The target is a bacterial TIR domain-containing protein.

Target sequence: MSYLTFNKLNNMSQSIQKSLNENYQFSTSNTVFLSHRHDDEQEVKQAVGFLAQFGQRTYVDWLDHNMPSQTSSETAQKLKQRINRSNKFVLLATPGSIRSIWIPWELGLADGVKGLNKIAILPLVKNEGTWEEREYYGIYNYIEQSYDGNWYVIKQGESRGIHLANWFES

Starting minibinder sequence: MSFEEKRWEIFEDFADDLEELAEEVERRRREAGGDEELEAEIEAFMDREMNKIMKKFMKKMEKVREEEERAQ

This is the structural model for those sequences.
């Protein structure tokens, strides 16, 4: 199993954009809430394209939520509602996001409103084997690529997963 | 108290803990003034405290999930 890399994502984005322009399809019932660090804008746009390849409409919160500013109960309630409206929650985990306090905040919010089986981490790494795993992410599912080229959702520490497309439909 | 209310209270405590940590980290970074050794120490501190906060949160959430399953 391997993680998504910047090179894989960039190569896919070029192919995905061409395919979307020619053969766009709605998966009108499936939405993904994509959690991300503000500074990862390019990666977020590319990840949206990646998820669209699996028929997903992606909600991206482009607002810069400044932790540790007093995150109002109002802000948390708005995000709770948006996460609830989405079928799945995906955390785009980059080297920069692993140092963010905001990312754990959003992940904890998602955990509070969805079952663990509806949450997955999508690691984005520079090279295979460069992912710096945080111990506290270990209870969540991870999105990984098998050597056959297919993408899977796998609970960390387990050897078998669910095809990513099937996970989105469950 | 409903299970949803229990989960929300657990989240609110978690969010408070994260806010306190973020304020402390920012204060230490201001005092470090870009010093590389101090920045490394601050990152280690943040990582240790984040682990404690996340483990506490996850433990509380697991208890609520187990209670909810039993109540079905």
């Amino acid at each position: 199993m391997s993680y998504l890399t910047f090179n894989k994502l960039n190569n896919m984005s070029q192919s995905i954009q061409k395919s979307l322009n020619e053969n766009y399809q709605f998966s009108t019932s499936n939405t993904v809430f994509l959690s991300h660090r503000h500074d990862d804008e390019q990666e977020v746009k590319q990840a949206v394209g990646f998820l669209a390849q699996f028929g997903q409409r992606t909600y991206v919160d482009w607002l810069d939520h400044n932790m540790p500013s007093q995150t109002s109960s109002e802000t948390a309630q708005k995000l709770k509602q948006r996460i609830n409206r989405s079928n799945k929650f995906v955390l785009l985990a980059t080297p920069g996001s692993i140092r963010s306090i905001w990312i754990p905040w959003e992940l904890g919010l998602a955990d509070g409103v969805k079952g663990l089986n509806k949450i997955a981490i999508l690691p984005l790494v520079k090279n295979e084997g460069t992912w710096e795993e945080r111990e506290y992410y270990g209870i969540y599912n991870y999105i990984e690529q098998s050597y056959d080229g297919n993408w899977y959702v796998i609970k960390q520490g387990e050897s078998r997963g669910i095809h990513l497309a099937n996970w989105f439909e469950s | 108290m409903s299970f949803e209310e229990k989960r929300w209270e657990i989240f609110e405590d978690f969010a408070d803990d994260l806010e306190e940590l973020a304020e402390e980290v920012e204060r230490r970074r201001r005092e470090a003034g870009g010093d590389e050794e101090l920045e490394a120490e601050i990152e280690a501190f943040m990582d240790r405290e984040m682990n404690k906060i996340m483990k506490k949160f996850m433990k509380k959430m697991e208890k609520v999930r187990e209670e909810e399953e039993r109540a079905q």

All structures and binding outcomes described here are computed predictions rather than measurements.

## Variant 1: F11H and L18Y

With F11H and L18Y on the binder, predicted binding is sharply down against the starting design, which remains the incumbent. The original Phe11 lies against target Trp105, Gly108 and Leu109, and Leu18 against target Ile101 and Trp105. Both replacements bring polar groups to this largely hydrophobic patch, a plausible cause of the loss, but the variant cannot be placed reliably enough to examine its contacts.

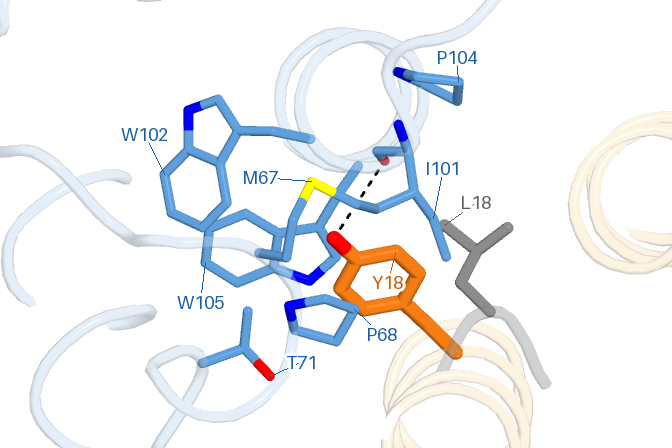
L18Y near target Ile101, Pro104 and Trp105, with the old side chain in gray, the new one in orange and target residues in blue. Dashes in these pictures mark polar contacts in a single prediction; the text counts only contacts that most of the models share.

## Variant 2: E4W and A22L

Judged against the incumbent, the E4W and A22L variant's modelled hold on the target is looser. Binder Glu4 forms a salt bridge with target Lys80, whereas tryptophan only rests against it. Leu22 reaches target Met67 and Ile101, but binder Leu21 loses Ile101 and binder Met46 loses target Arg99. The added bulk may displace existing packing, although its effect cannot be separated from that of the lost charge pair.

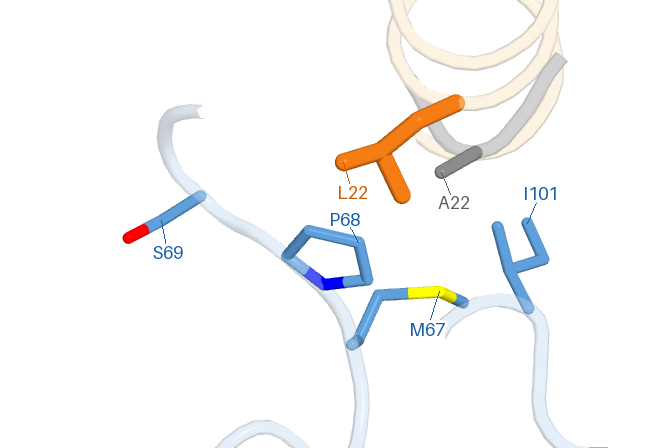
A22L beside target Met67, Pro68 and Ile101.

## Variant 3: L18S and M61S

Under L18S and M61S, interaction with the target is expected to be disfavoured. Ser18 only grazes target Ile101 and Trp105, which the leucine covers, and Ser61 gives up the methionine's contact with target Asp111. Binder Arg7 also loses its hydrogen bond to target Gly112. Serine is probably too small and polar for at least one of these sites, and new packing elsewhere does not compensate.

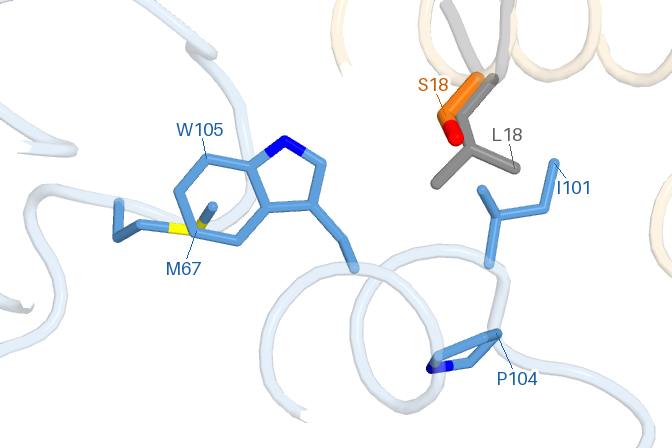
L18S with target Ile101, Pro104 and Trp105.

## Variant 4: F14L and M50Q

In the presence of F14L and M50Q, computed binding appears essentially unaffected, and the incumbent stays. Leu14 keeps target Gly108 but loses the phenylalanine's contacts with Pro104 and Trp105. Gln50 retains target Ile101 and trades packing against Pro104 and Tyr136 for hydrogen bonds to Arg134 and the Ser100 backbone. These bonds, with added packing from binder Phe11, Ala15 and Leu18, may offset the losses.

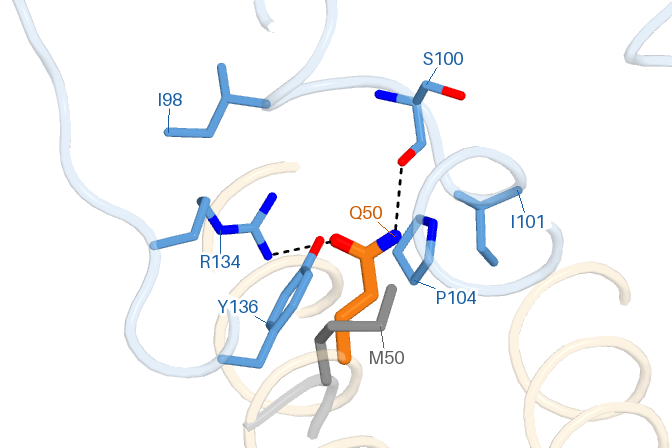
M50Q among target Ser100, Ile101, Arg134 and Tyr136.

## Variant 5: E12Q and L18Q

For the E12Q and L18Q variant, binding is predicted to deteriorate. Binder position 12 has no lasting target contact in either form, which points to position 18. There, glutamine hydrogen-bonds to the backbone of target Ile101 and Trp105 but loses the leucine's packing against Ile101. Binder Trp8 and Met46 also lose contacts. The new bonds may not repay the cost of removing an amide from water.

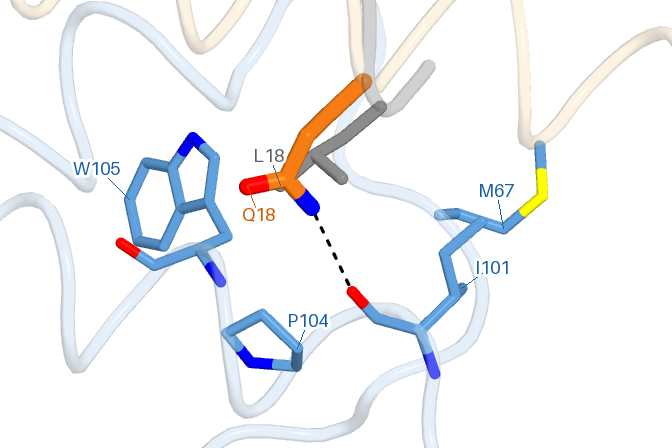
L18Q alongside target Ile101 and Trp105.

## Variant 6: E19H and E43Y

As far as predicted binding goes, E19H and E43Y together are about neutral, and neither is retained. Binder Glu19 rests on target Pro68, whereas histidine merely brushes Thr71. Tyr43 turns a marginal contact with target Arg99 into steady packing, so a peripheral gain may balance a peripheral loss.

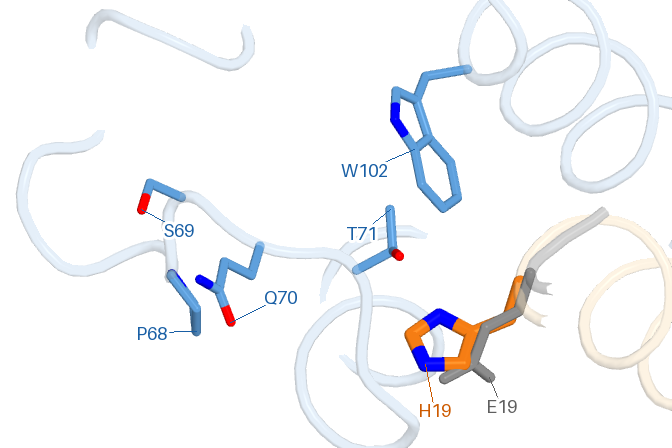
E19H near target Pro68 and Thr71.

## Variant 7: R7S and A22I

With R7S and A22I on the binder, computed binding is down relative to the incumbent. The short Ser7 does not reproduce the arginine's hydrogen bond to the backbone of target Gly112, and binder Trp8 loses target Leu109. Ile22 meets target Ile101, which alanine scarcely reaches, and binder Arg65 gains a bond to the target Asp111 backbone, but these additions seem insufficient.

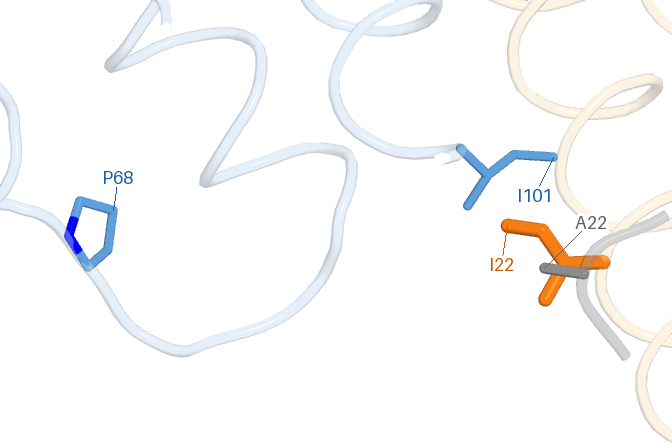
A22I with target Pro68 and Ile101.

## Variant 8: A15L, E19L, E23R and D47E

Judged against the incumbent, the variant carrying A15L, E19L, E23R and D47E has a far looser predicted hold. In the incumbent, Ala15 sits at the edge of target Trp105, Glu19 contacts target Pro68, Asp47 pairs with target Arg134, and Glu23 has no stable partner on the target. Leucine at position 15 might crowd Trp105, but without a dependable model of the complex the cause remains unresolved.

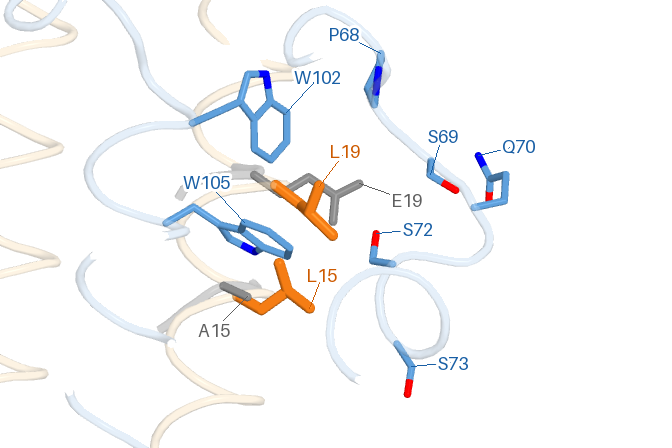
E19L and A15L near target Pro68, Trp102 and Trp105.

## Variant 9: F14Y and A22L

Under F14Y and A22L, interaction with the target is predicted to be disfavoured. Tyr14 adds a hydrogen bond to the backbone of target Pro104 but loses the phenylalanine's contact with Trp105, while Leu22 settles against target Pro68 and Ile101. As in variants 2 and 7, enlarging binder Ala22 accompanies a decline. This suggests limited room, although that change is never made alone.

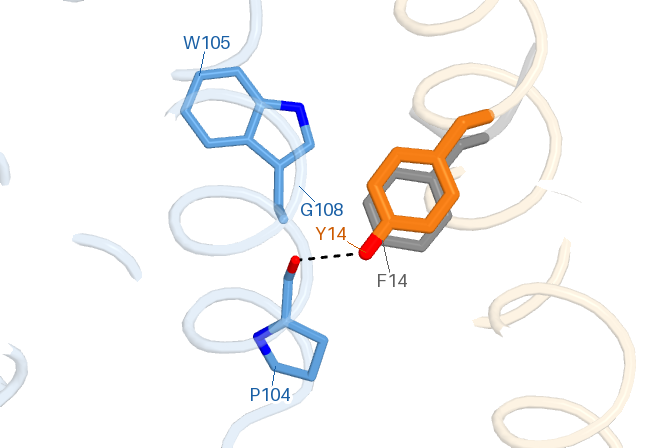
F14Y against target Pro104, Trp105 and Gly108.

## Variant 10: F14H and M58Q

In the presence of F14H and M58Q, modelled binding appears enhanced, and this variant becomes the incumbent. His14 exchanges the phenylalanine's broad packing for a hydrogen bond to the target Pro104 backbone. Gln58 keeps the methionine's packing against target Tyr136 and Ile139 and adds hydrogen bonds to Tyr140 and the Tyr136 backbone. Binder Leu18, Glu43 and Met54 also gain contacts. Both replacements plausibly satisfy polar groups bordering the hydrophobic patch, but their separate contributions are unknown.

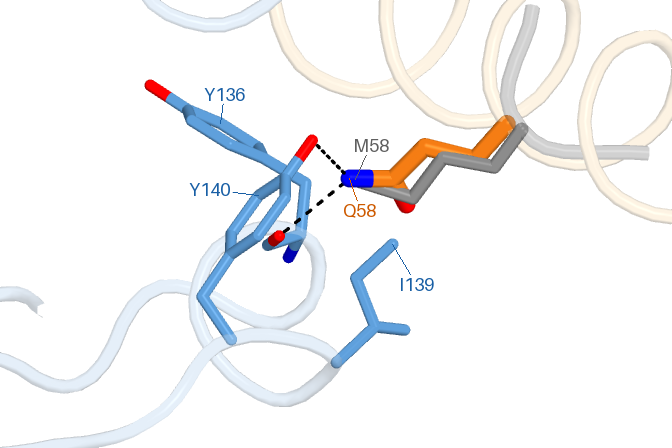
M58Q with target Tyr136, Ile139 and Tyr140.

## Variant 11: E5D, H14F, D47N and Q58M

For the variant combining E5D, H14F, D47N and Q58M, binding is expected to deteriorate. Restoring binder Phe14 and Met58 removes the newly acquired hydrogen bonds to target Pro104, Tyr136 and Tyr140, so the result is consistent with those bonds being useful. However, Asn47 also reduces the salt bridge with target Arg134 to a hydrogen bond. Binder position 5 stays outside the interface.

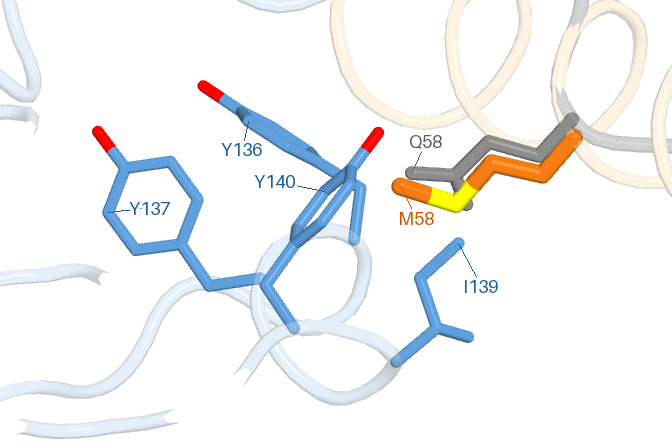
Q58M beside target Tyr136, Ile139 and Tyr140.

## Variant 12: F11W and L18F

As far as computed binding goes, the combination of F11W and L18F is detrimental. Trp11 keeps the phenylalanine's partners and adds target Ala76, while Phe18 touches target Ile101, Pro104 and Trp105, just as the leucine does. The contacts alone do not explain the decline; larger rings may fit poorly at sites that are already well filled.

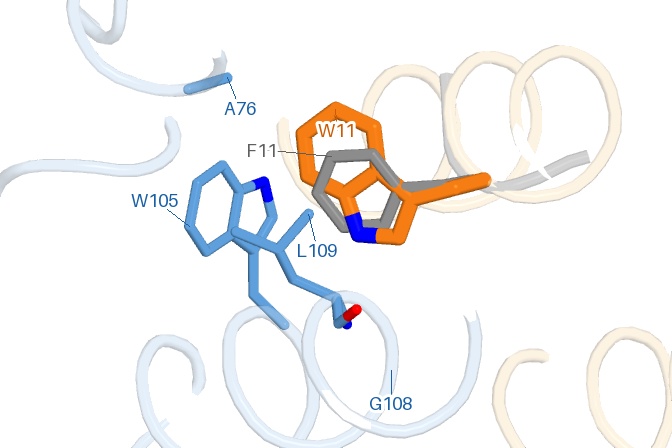
F11W among target Ala76, Trp105, Gly108 and Leu109.

## Variant 13: M50L and Q58R

With M50L and Q58R on the binder, predicted binding is up, and both pass into a new incumbent. Leu50 lies against target Tyr136, whereas the methionine contacts Ile101 and Pro104. Arg58 surrenders the glutamine's hydrogen bonds for a salt bridge with target Asp111, and packs against Leu116 and Ile139. Binder Arg65 also gains bonds to the backbone of target Asp111 and Gly112. Closer engagement around this acidic residue may outweigh packing lost elsewhere, though the leucine could equally be responsible.

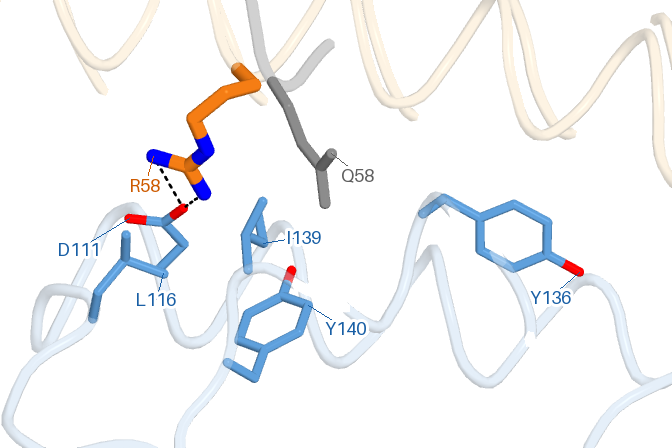
Q58R near target Asp111, Leu116 and Ile139.

## Variant 14: R7K, D47E, N51K and R58Q

Judged against the incumbent, the variant with R7K, D47E, N51K and R58Q has a firmer modelled hold, and all four are carried forward. The longer Glu47 moves its salt bridge from target Arg134 to Arg99 and also contacts Ile98. Lys51 lies along target Tyr136, which the asparagine hardly reaches. Gln58 leaves target Asp111 to hydrogen-bond with the backbone of Tyr136, Gly138 and Ile139, and binder Leu50 gains target Arg99 and Ile101.

These gains on the binder's second helix apparently outweigh losses on its first, where Lys7 lacks the bond to target Gly112, Glu4 parts from target Lys80, and Trp8 loses target Ala76 and Gln77.

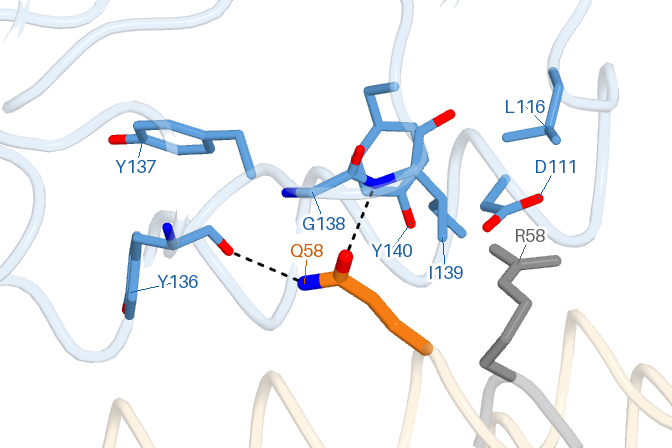
R58Q with target Asp111, Tyr136, Gly138, Ile139 and Tyr140.

## Variant 15: L50F and M54Y

Under L50F and M54Y, interaction with the target is expected to be strongly disfavoured. The incumbent's Leu50 fits against target Arg99, Ile101 and Tyr136, and its Met54 against target Pro104 and Tyr136. Rigid aromatic rings on adjacent helical turns probably overfill this space, although no trustworthy bound arrangement emerges to confirm it.

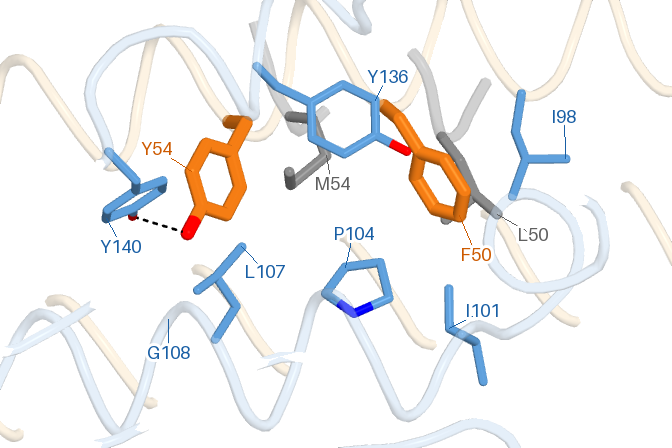
M54Y and L50F near target Ile101, Pro104 and Tyr136.

## The final design

The best design overall is variant 14, which is predicted to bind far better than the starting design and differs from it by R7K, F14H, D47E, M50L, N51K and M58Q.

Final sequence: MSFEEKKWEIFEDHADDLEELAEEVERRRREAGGDEELEAEIEAFMERELKKIMKKFQKKMEKVREEEERAQ

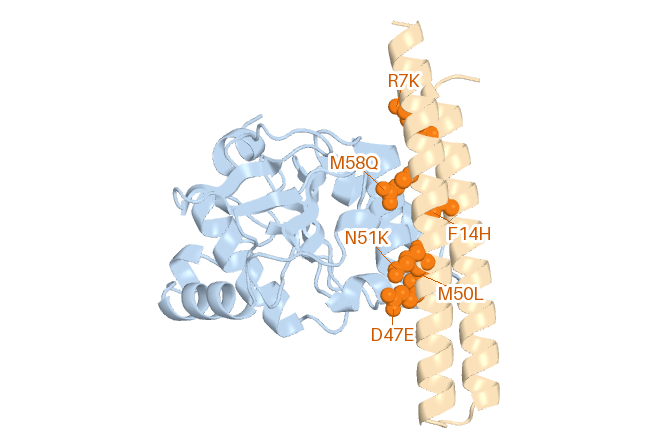
The final complex, with the target in pale blue, the binder in pale orange and side chains that differ from the start as orange spheres.

The predictions favour a closely fitted hydrophobic centre. Binder Trp8, Phe11 and Leu18 cover the target surface from Ile101 to Leu109, while aliphatic side chains at binder positions 50 and 54 fill the space around target Ile101, Pro104 and Tyr136.

Around this centre they favour polar residues with specific partners: histidine at binder position 14 for the target Pro104 backbone, glutamate at 47 for target Arg99, and arginine at 65 for target Asp111, together with lysine at 51 along target Tyr136. Binder position 58 suits glutamine, which bonds to the target backbone around Gly138, although arginine reaching Asp111 also appears in an improved variant.

Because replacements always occur in combination, each preference is an inference. With that reservation, the predictions argue against small or polar residues at binder position 18, larger rings at 11 and 18 together, added bulk at 22, and paired aromatic residues at 50 and 54.